# Mutating a minibinder against a bacterial MoaB/Mog domain protein

The binder covers a largely helical surface on a bacterial MoaB/Mog domain-containing protein, where small polar side chains and exposed prolines lie among charged residues.

Target sequence: MEKNITSYVIVSSDRASQGTYEDKAGPAAQNWLCSNGYKNKGVVIIPDNPKILRDKLLEILETVDVVVVSGGTGLGPRDITPQTLRDLSDYEIPGFGERLRQESLKYSLNSYLSRCGGYVKNDKLILALPGNPKAVTEQLDILSELLPNAVCALRGECKHRNRTSS

Starting binder, 74 residues: MKSPDELYEEVKAAYEAVKAAGGEFTELADAIFNAVDFAREVFPDSEDDLDYLRFRLRRDARRLRRMLEELRAQ

Backbone model:
Amino acid sequence: MEKNITSYVIVSSDRASQGTYEDKAGPAAQNWLCSNGYKNKGVVIIPDNPKILRDKLLEILETVDVVVVSGGTGLGPRDITPQTLRDLSDYEIPGFGERLRQESLKYSLNSYLSRCGGYVKNDKLILALPGNPKAVTEQLDILSELLPNAVCALRGECKHRNRTSS
Amino acid sequence: MKSPDELYEEVKAAYEAVKAAGGEFTELADAIFNAVDFAREVFPDSEDDLDYLRFRLRRDARRLRRMLEELRAQ
């Protein structure tokens, strides 16, 4: 399937935004996206701050189809990504989080503690993924076939097999 | 079972063949190989990480070989 899908990566990390930690999750996600045919428009690093994340997302979503938000998906007090996306978004795609947790169970029962998932705002896709470089690429692999299908459906370009009620 | 180094050499050989053929897959092949180099640098040495790395390397070698086959068919 031809991608022709644009993307952007937001890294949410206090340490990386302060320059005290070299971020490798952003490059990992960008490399994954490019190697899977996406036209990635950039990577930005922001602190773990709900207002900054919301404002950056609203700006970026005007110009791309998919935003990957790496970081802030755990259970700590600075893990604000899922709450921010839930409050911002029109709706969640529960199946993204479900598939990510299901596929990760073979490695660890702790996958049930993950708050990763997918959200939709203005017909654009937002992914909440982990901040670890290997984990973000593994989760993109798990979602790899779903991502273009979701974008296609959100654009109104995919023919759905389900019959409509109307 | 092939080691990650053996699989990397397969990816590299396939990548170089696609590059030498030229054409429409050059940019995508570059992106794939850059991602492979990054993964080898960044992913840690545990057995689970090596299994994931092997998976990616096998997949990427197959992808590059399919690109080469398509270029040859033109």

Binder helix 2 lies along the target's K24 to S35, while the following loop and helix 3 face its K134 to D141. All structures and outcomes are computed, by comparing predicted interfaces, and none is measured. Each mutant is judged against the template, the best design so far. Mutations always refer to the binder.

## L28I

L28, in helix 2, rests against the target's S35. Changing it to isoleucine is computed to be strongly unfavorable. The model finds no reliable binding pose, perhaps because branching next to the backbone fits this helical position poorly.

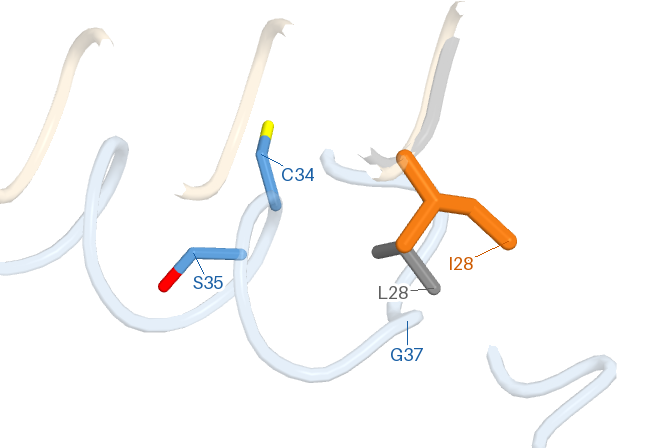
L28I is overlaid on the template's pose near target C34, S35 and G37, with the old side chain gray, the new one orange and target residues blue. Here and below, any dashes link polar atoms that lie close in one sampled model; some don't hold up in repeat predictions, and the text doesn't count them.

## Y52R/F55W

In helix 3, Y52 packs against the target's K134 and E138 and hydrogen-bonds to its T137 and D141, while F55 only grazes D141. The double mutant is far less likely to bind, by the model. Its placement is uncertain. Arginine may be a poor substitute for the ring despite the nearby acids, although the bulkier tryptophan could also be responsible.

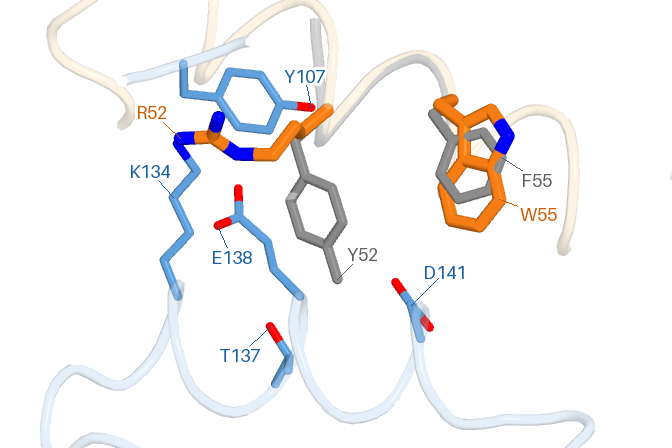
Y52R/F55W is overlaid on the template's pose beside target K134, T137, E138 and D141.

## V42I/R56M

V42, in helix 2, contacts the target's K24, and R56, in helix 3, brushes its T137 and D141. This pair is computed to be strongly favorable and becomes the template. I42 now meets target P133 and M56 lies against T137, while Y52 leaves K134. Both new side chains plausibly cover nonpolar surface better, but their contributions cannot be separated.

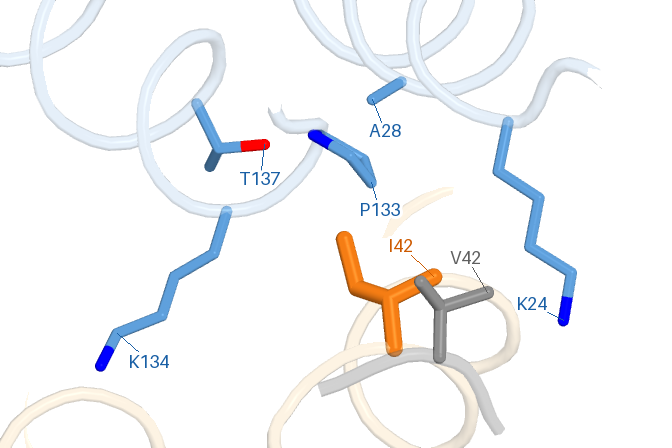
V42I is shown with target K24, P133, K134 and T137.

## F38M/Y52I

F38, in helix 2, covers the target's P27, A28 and N31. Y52 now sits against target Y107 and E138 and hydrogen-bonds to D141. By the model, replacing both makes binding much less likely. No dependable pose emerges, suggesting that hydrophobicity alone cannot replace at least one of these rings.

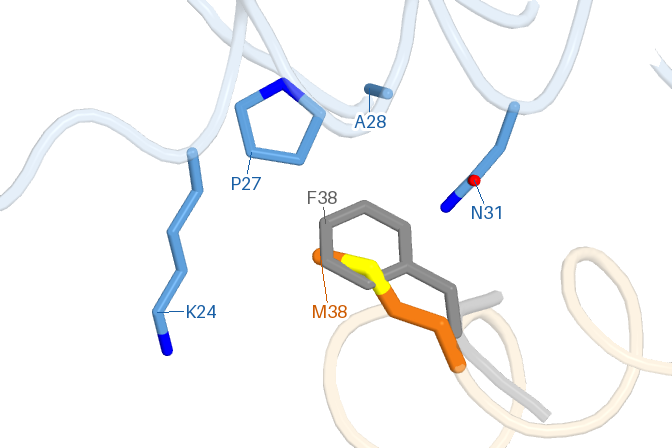
F38M is overlaid on the template's pose by target K24, P27, A28 and N31.

## I32L/R63A

I32, in helix 2, touches the target's S35, whose backbone accepts a hydrogen bond from R63 in helix 3. The computed effect is strongly unfavorable. The binder adopts a different pose, with L32 against target C34 and S35, and A63 against S35. Losing the hydrogen bond may release this end of the interface.

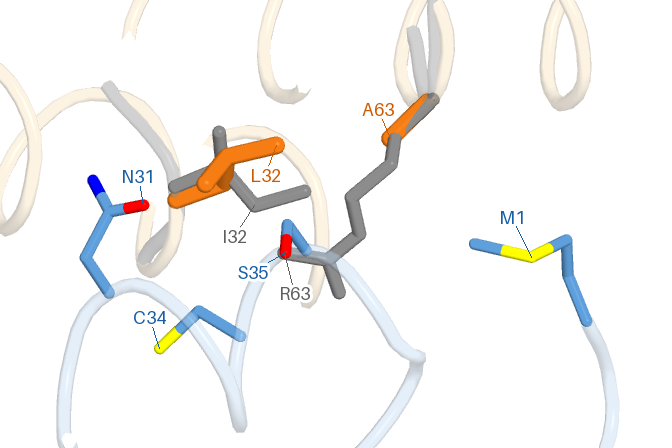
I32L/R63A is shown by target N31, C34 and S35, with the template overlaid on the mutant's pose.

## Y52K/F55N

These mutations remove the Y52 ring from target Y107, E138 and D141, and the F55 ring from the edge of D141. The model finds binding far less likely. It cannot place the binder with confidence, so a positive charge again seems not to make up for the lost aromatic surface.

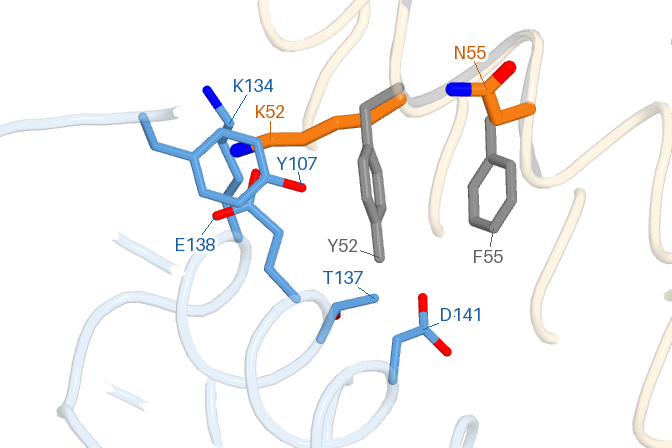
Y52K/F55N is overlaid on the template's pose near target Y107, E138 and D141.

## A35Q/D49E

A35, in helix 2, contacts the target's N31. D49, in helix 3, forms a salt bridge with target K134 but lies near the like-charged E138. Lengthening both is computed to be unfavorable. Yet E49 keeps the bridge, and Q35 reaches target N31, W32 and S35, hydrogen-bonding to the last. These contacts do not explain the decline.

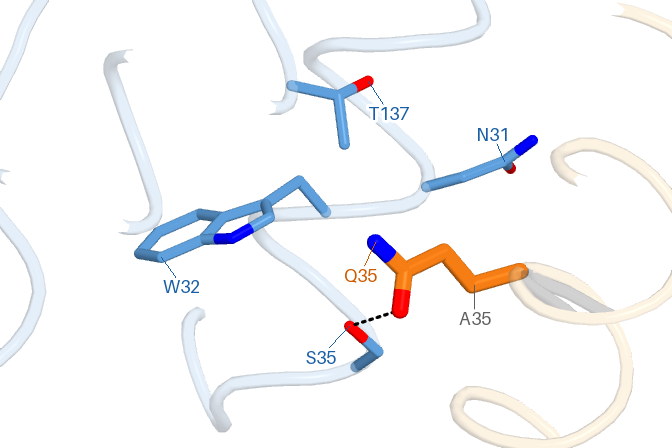
A35Q is shown with target N31, W32 and S35.

## F43I

F43, in the loop after helix 2, lies against the target's K134 and T137. Isoleucine here makes the binder much less likely to bind, by the model. No trustworthy pose remains, and this single mutation suggests that the broad ring is needed to cover the lysine's aliphatic stem and the threonine.

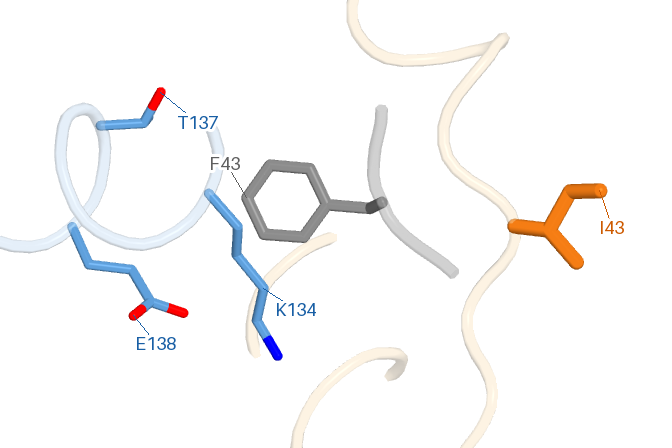
F43I is overlaid on the template's pose beside target K134, T137 and E138.

## F38Y/F43A

F38 spans the target's P27, A28 and N31, and F43 its K134 and T137. The combination is computed to be highly unfavorable. Y38 stays on P27 and A28 and hydrogen-bonds to the backbone of target K24. The A43 backbone bonds to K134, and Y52 gains contact with T137. These additions apparently cannot offset the missing F43 ring, though Y38 may carry its own cost.

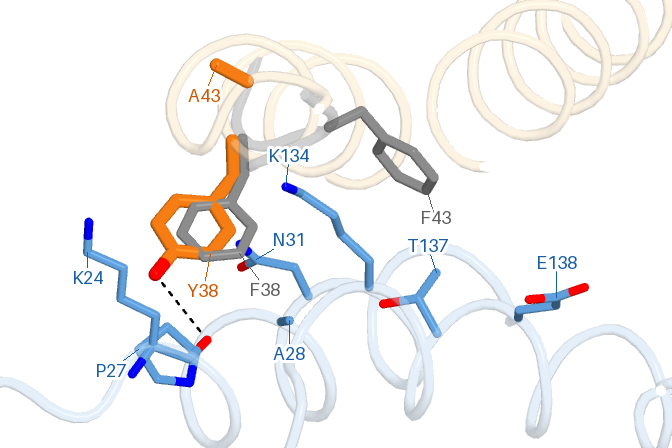
F38Y/F43A is shown with target K24, P27, A28, K134 and T137.

## I32L/R59S

I32 rests on the target's S35, and R59, in helix 3, pairs with its D141. Binding becomes far less likely, by the model. The pose is unresolved. Serine cannot form the salt bridge, a plausible cause, but I32L is also shared with an earlier unfavorable mutant.

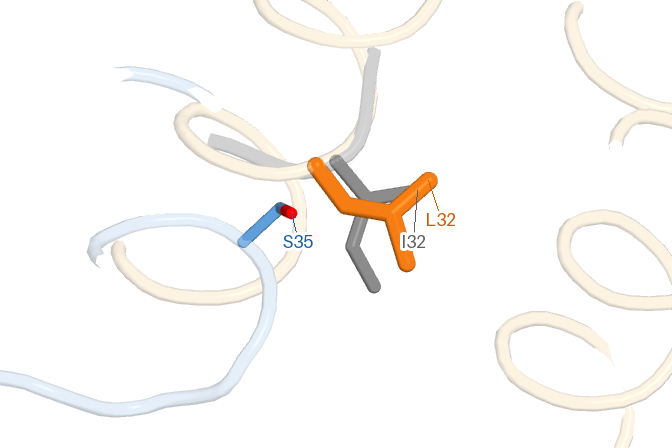
I32L is overlaid on the template's pose next to target S35.

## I32T/R63K

I32 and R63 both engage the target's S35, by packing and by a hydrogen bond to its backbone, respectively. This mutant is computed to be unfavorable, though less severely than I32L/R63A. K63 preserves the bond, while T32 scarcely reaches S35, so reduced packing may account for the loss.

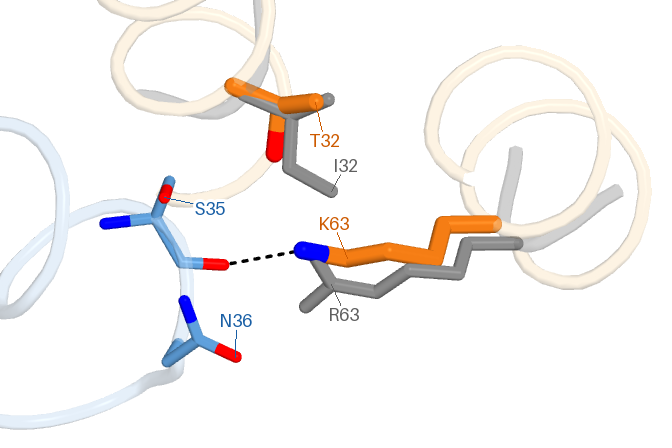
I32T/R63K is shown with target S35 and N36.

## Y52R/L57M

Y52 engages the target's Y107, E138 and D141, whereas its helix 3 neighbor L57 has no consistent target contact. The model rates this mutant much less likely to bind. No convincing pose forms, and the recurrence of this result with different partner mutations points toward the loss of Y52.

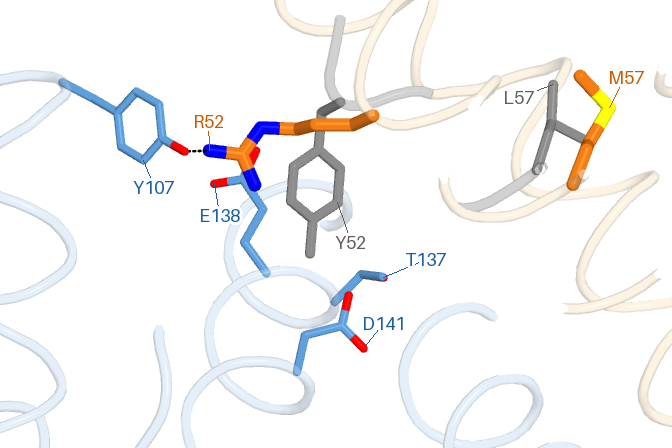
Y52R/L57M is shown with target Y107, T137, E138 and D141.

## A35L/F55Y

A35 sits against the target's N31, and F55 just reaches its D141. Enlarging both is computed to be very unfavorable. The binder has no well-defined placement. Leucine may crowd a close helix-to-helix contact, although the added hydroxyl at position 55 cannot be excluded.

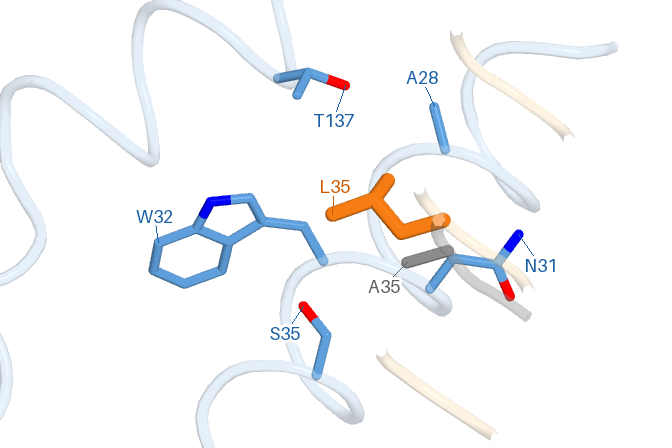
A35L is shown with target A28, N31, W32 and S35.

## I32L/R63L

I32 packs against the target's S35, and R63 donates a hydrogen bond to that residue's backbone. With leucine at both positions, binding is far less likely, by the model. The prediction gives no reliable arrangement. L63 cannot supply the side-chain hydrogen bond, but its effect is again entangled with that of I32L.

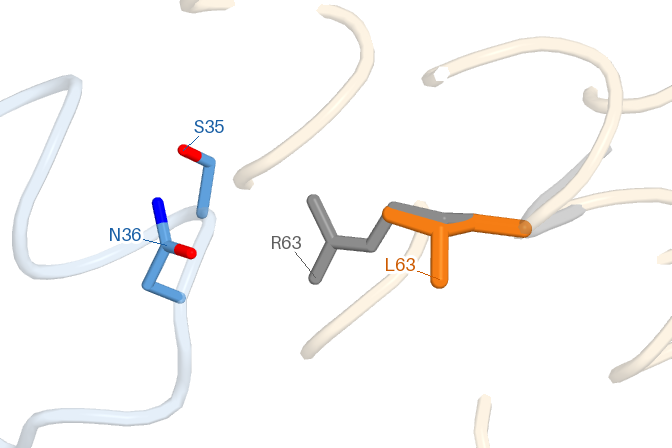
R63L is overlaid on the template's pose near target S35 and N36.

## F38A/D49Q

F38 covers the target's P27, A28 and N31, while D49 pairs with its K134. The computed outcome is strongly unfavorable. The binder lacks a settled pose, probably because removing a ring and a salt bridge outweighs any relief of repulsion from target E138.

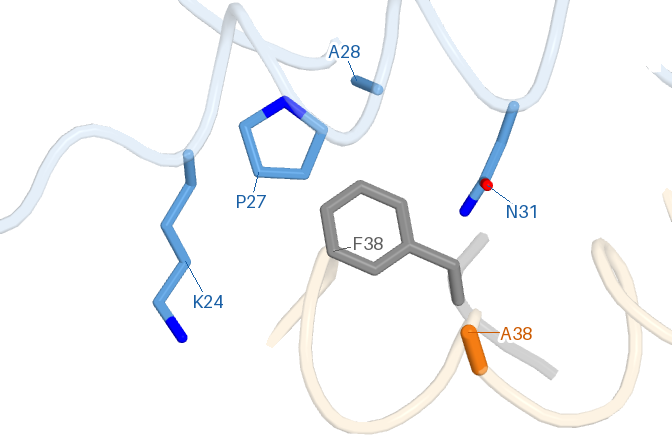
F38A is shown with target K24, P27, A28 and N31.

## F25Y/N34R

Neither F25 nor N34, both in helix 2, contacts the target consistently. The mutant is more likely to bind, by the model, and becomes the template. Y25 remains off the interface, R34 grazes target N31, and the binder's E41 gains a salt bridge to target K24. The benefit may be indirect and cannot be assigned to either mutation.

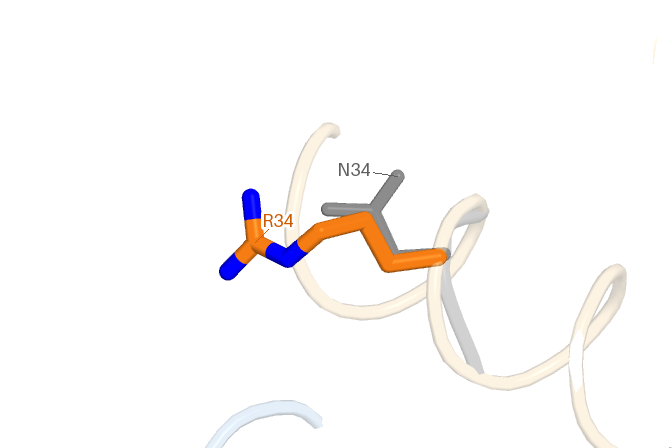
N34R is shown with no target residue close enough to be drawn.

## I42W

I42 lies against the target's P133. Tryptophan at this position is computed to be strongly unfavorable. W42 touches both P133 and K134, but binder E41 loses its bridge to K24 and F43 loses contact with T137. The large ring probably displaces its neighbors.

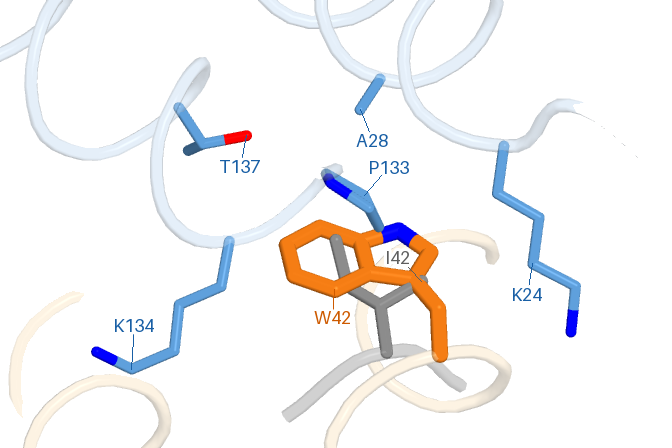
I42W is shown with target K24, P133, K134 and T137.

## P44N

P44, in the loop between helices 2 and 3, makes no lasting target contact. Its replacement is computed to be favorable and is carried into the template. N44 also stays off the target, and the bridge from binder E41 to target K24 disappears, so contacts do not explain the gain. Removing proline may let the loop settle more easily.

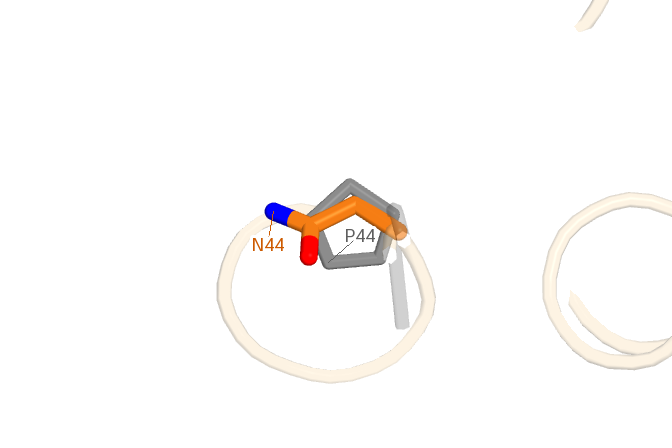
P44N is shown without target residues, as none is near enough to be drawn.

## A35S/F43D

A35 contacts the target's N31, and F43 now covers its K134, T137 and E138. By the model, this mutant is much less likely to bind. The new serine keeps the N31 contact, the D43 backbone hydrogen-bonds to K134, and binder I42 gains contact with that lysine, while binder D45 loses its salt bridge to it. As with the other position 43 mutants, the missing ring is the likeliest cause.

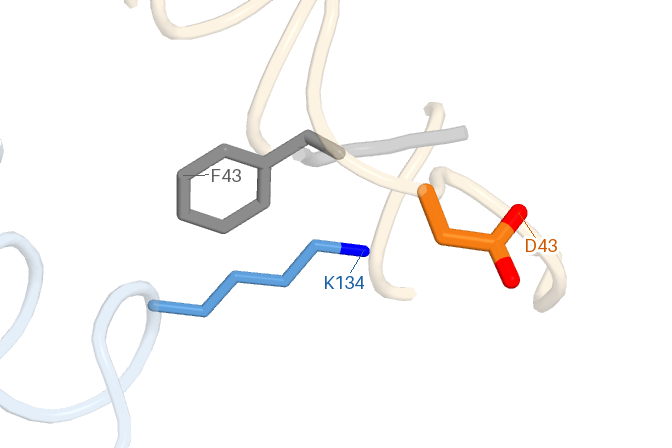
F43D is shown beside target K134, with the template overlaid on the mutant's pose.

## The resulting design

The best design carries F25Y/N34R/V42I/P44N/R56M. It has a confidently predicted interface and is far more likely to bind than the starting binder, by the model.

Final binder: MKSPDELYEEVKAAYEAVKAAGGEYTELADAIFRAVDFAREIFNDSEDDLDYLRFMLRRDARRLRRMLEELRAQ

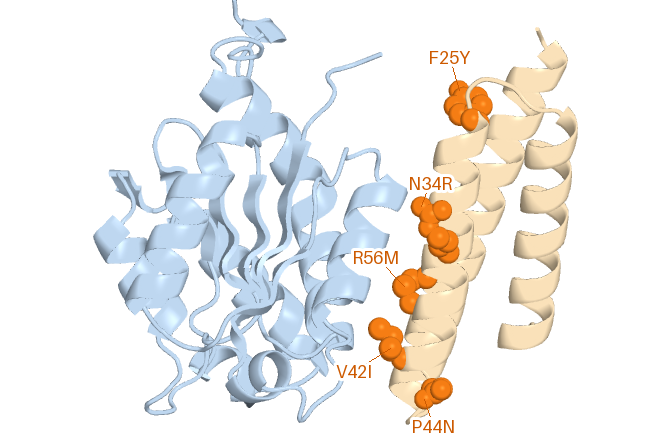
The final complex is shown with the target pale blue, the binder pale orange and side chains that differ from the start as orange spheres.

## What the target asks of a binder

The predictions favor aromatic rings at three binder positions: F38 over the target's K24, P27 and A28, F43 over its K134, T137 and E138, and Y52 against E138 with a hydrogen bond to D141. Only F43 was mutated alone, so its case is the most direct.

Along helix 2, they favor L28 and I32 against target S35, a small alanine at position 35 against N31, and a medium-sized aliphatic residue at position 42 against P133. Methionine at position 56 accompanies the largest predicted gain. The favored polar partners are D45 and D49 for target K134, R59 for D141, and a long hydrogen-bond donor at position 63 for the S35 backbone.

The model disfavors isoleucine at position 28, tryptophan at 42, and mutants that trade the interface rings for aliphatic or charged side chains, even when new hydrogen bonds appear. Positions outside the interface, such as 44, can still improve predicted binding.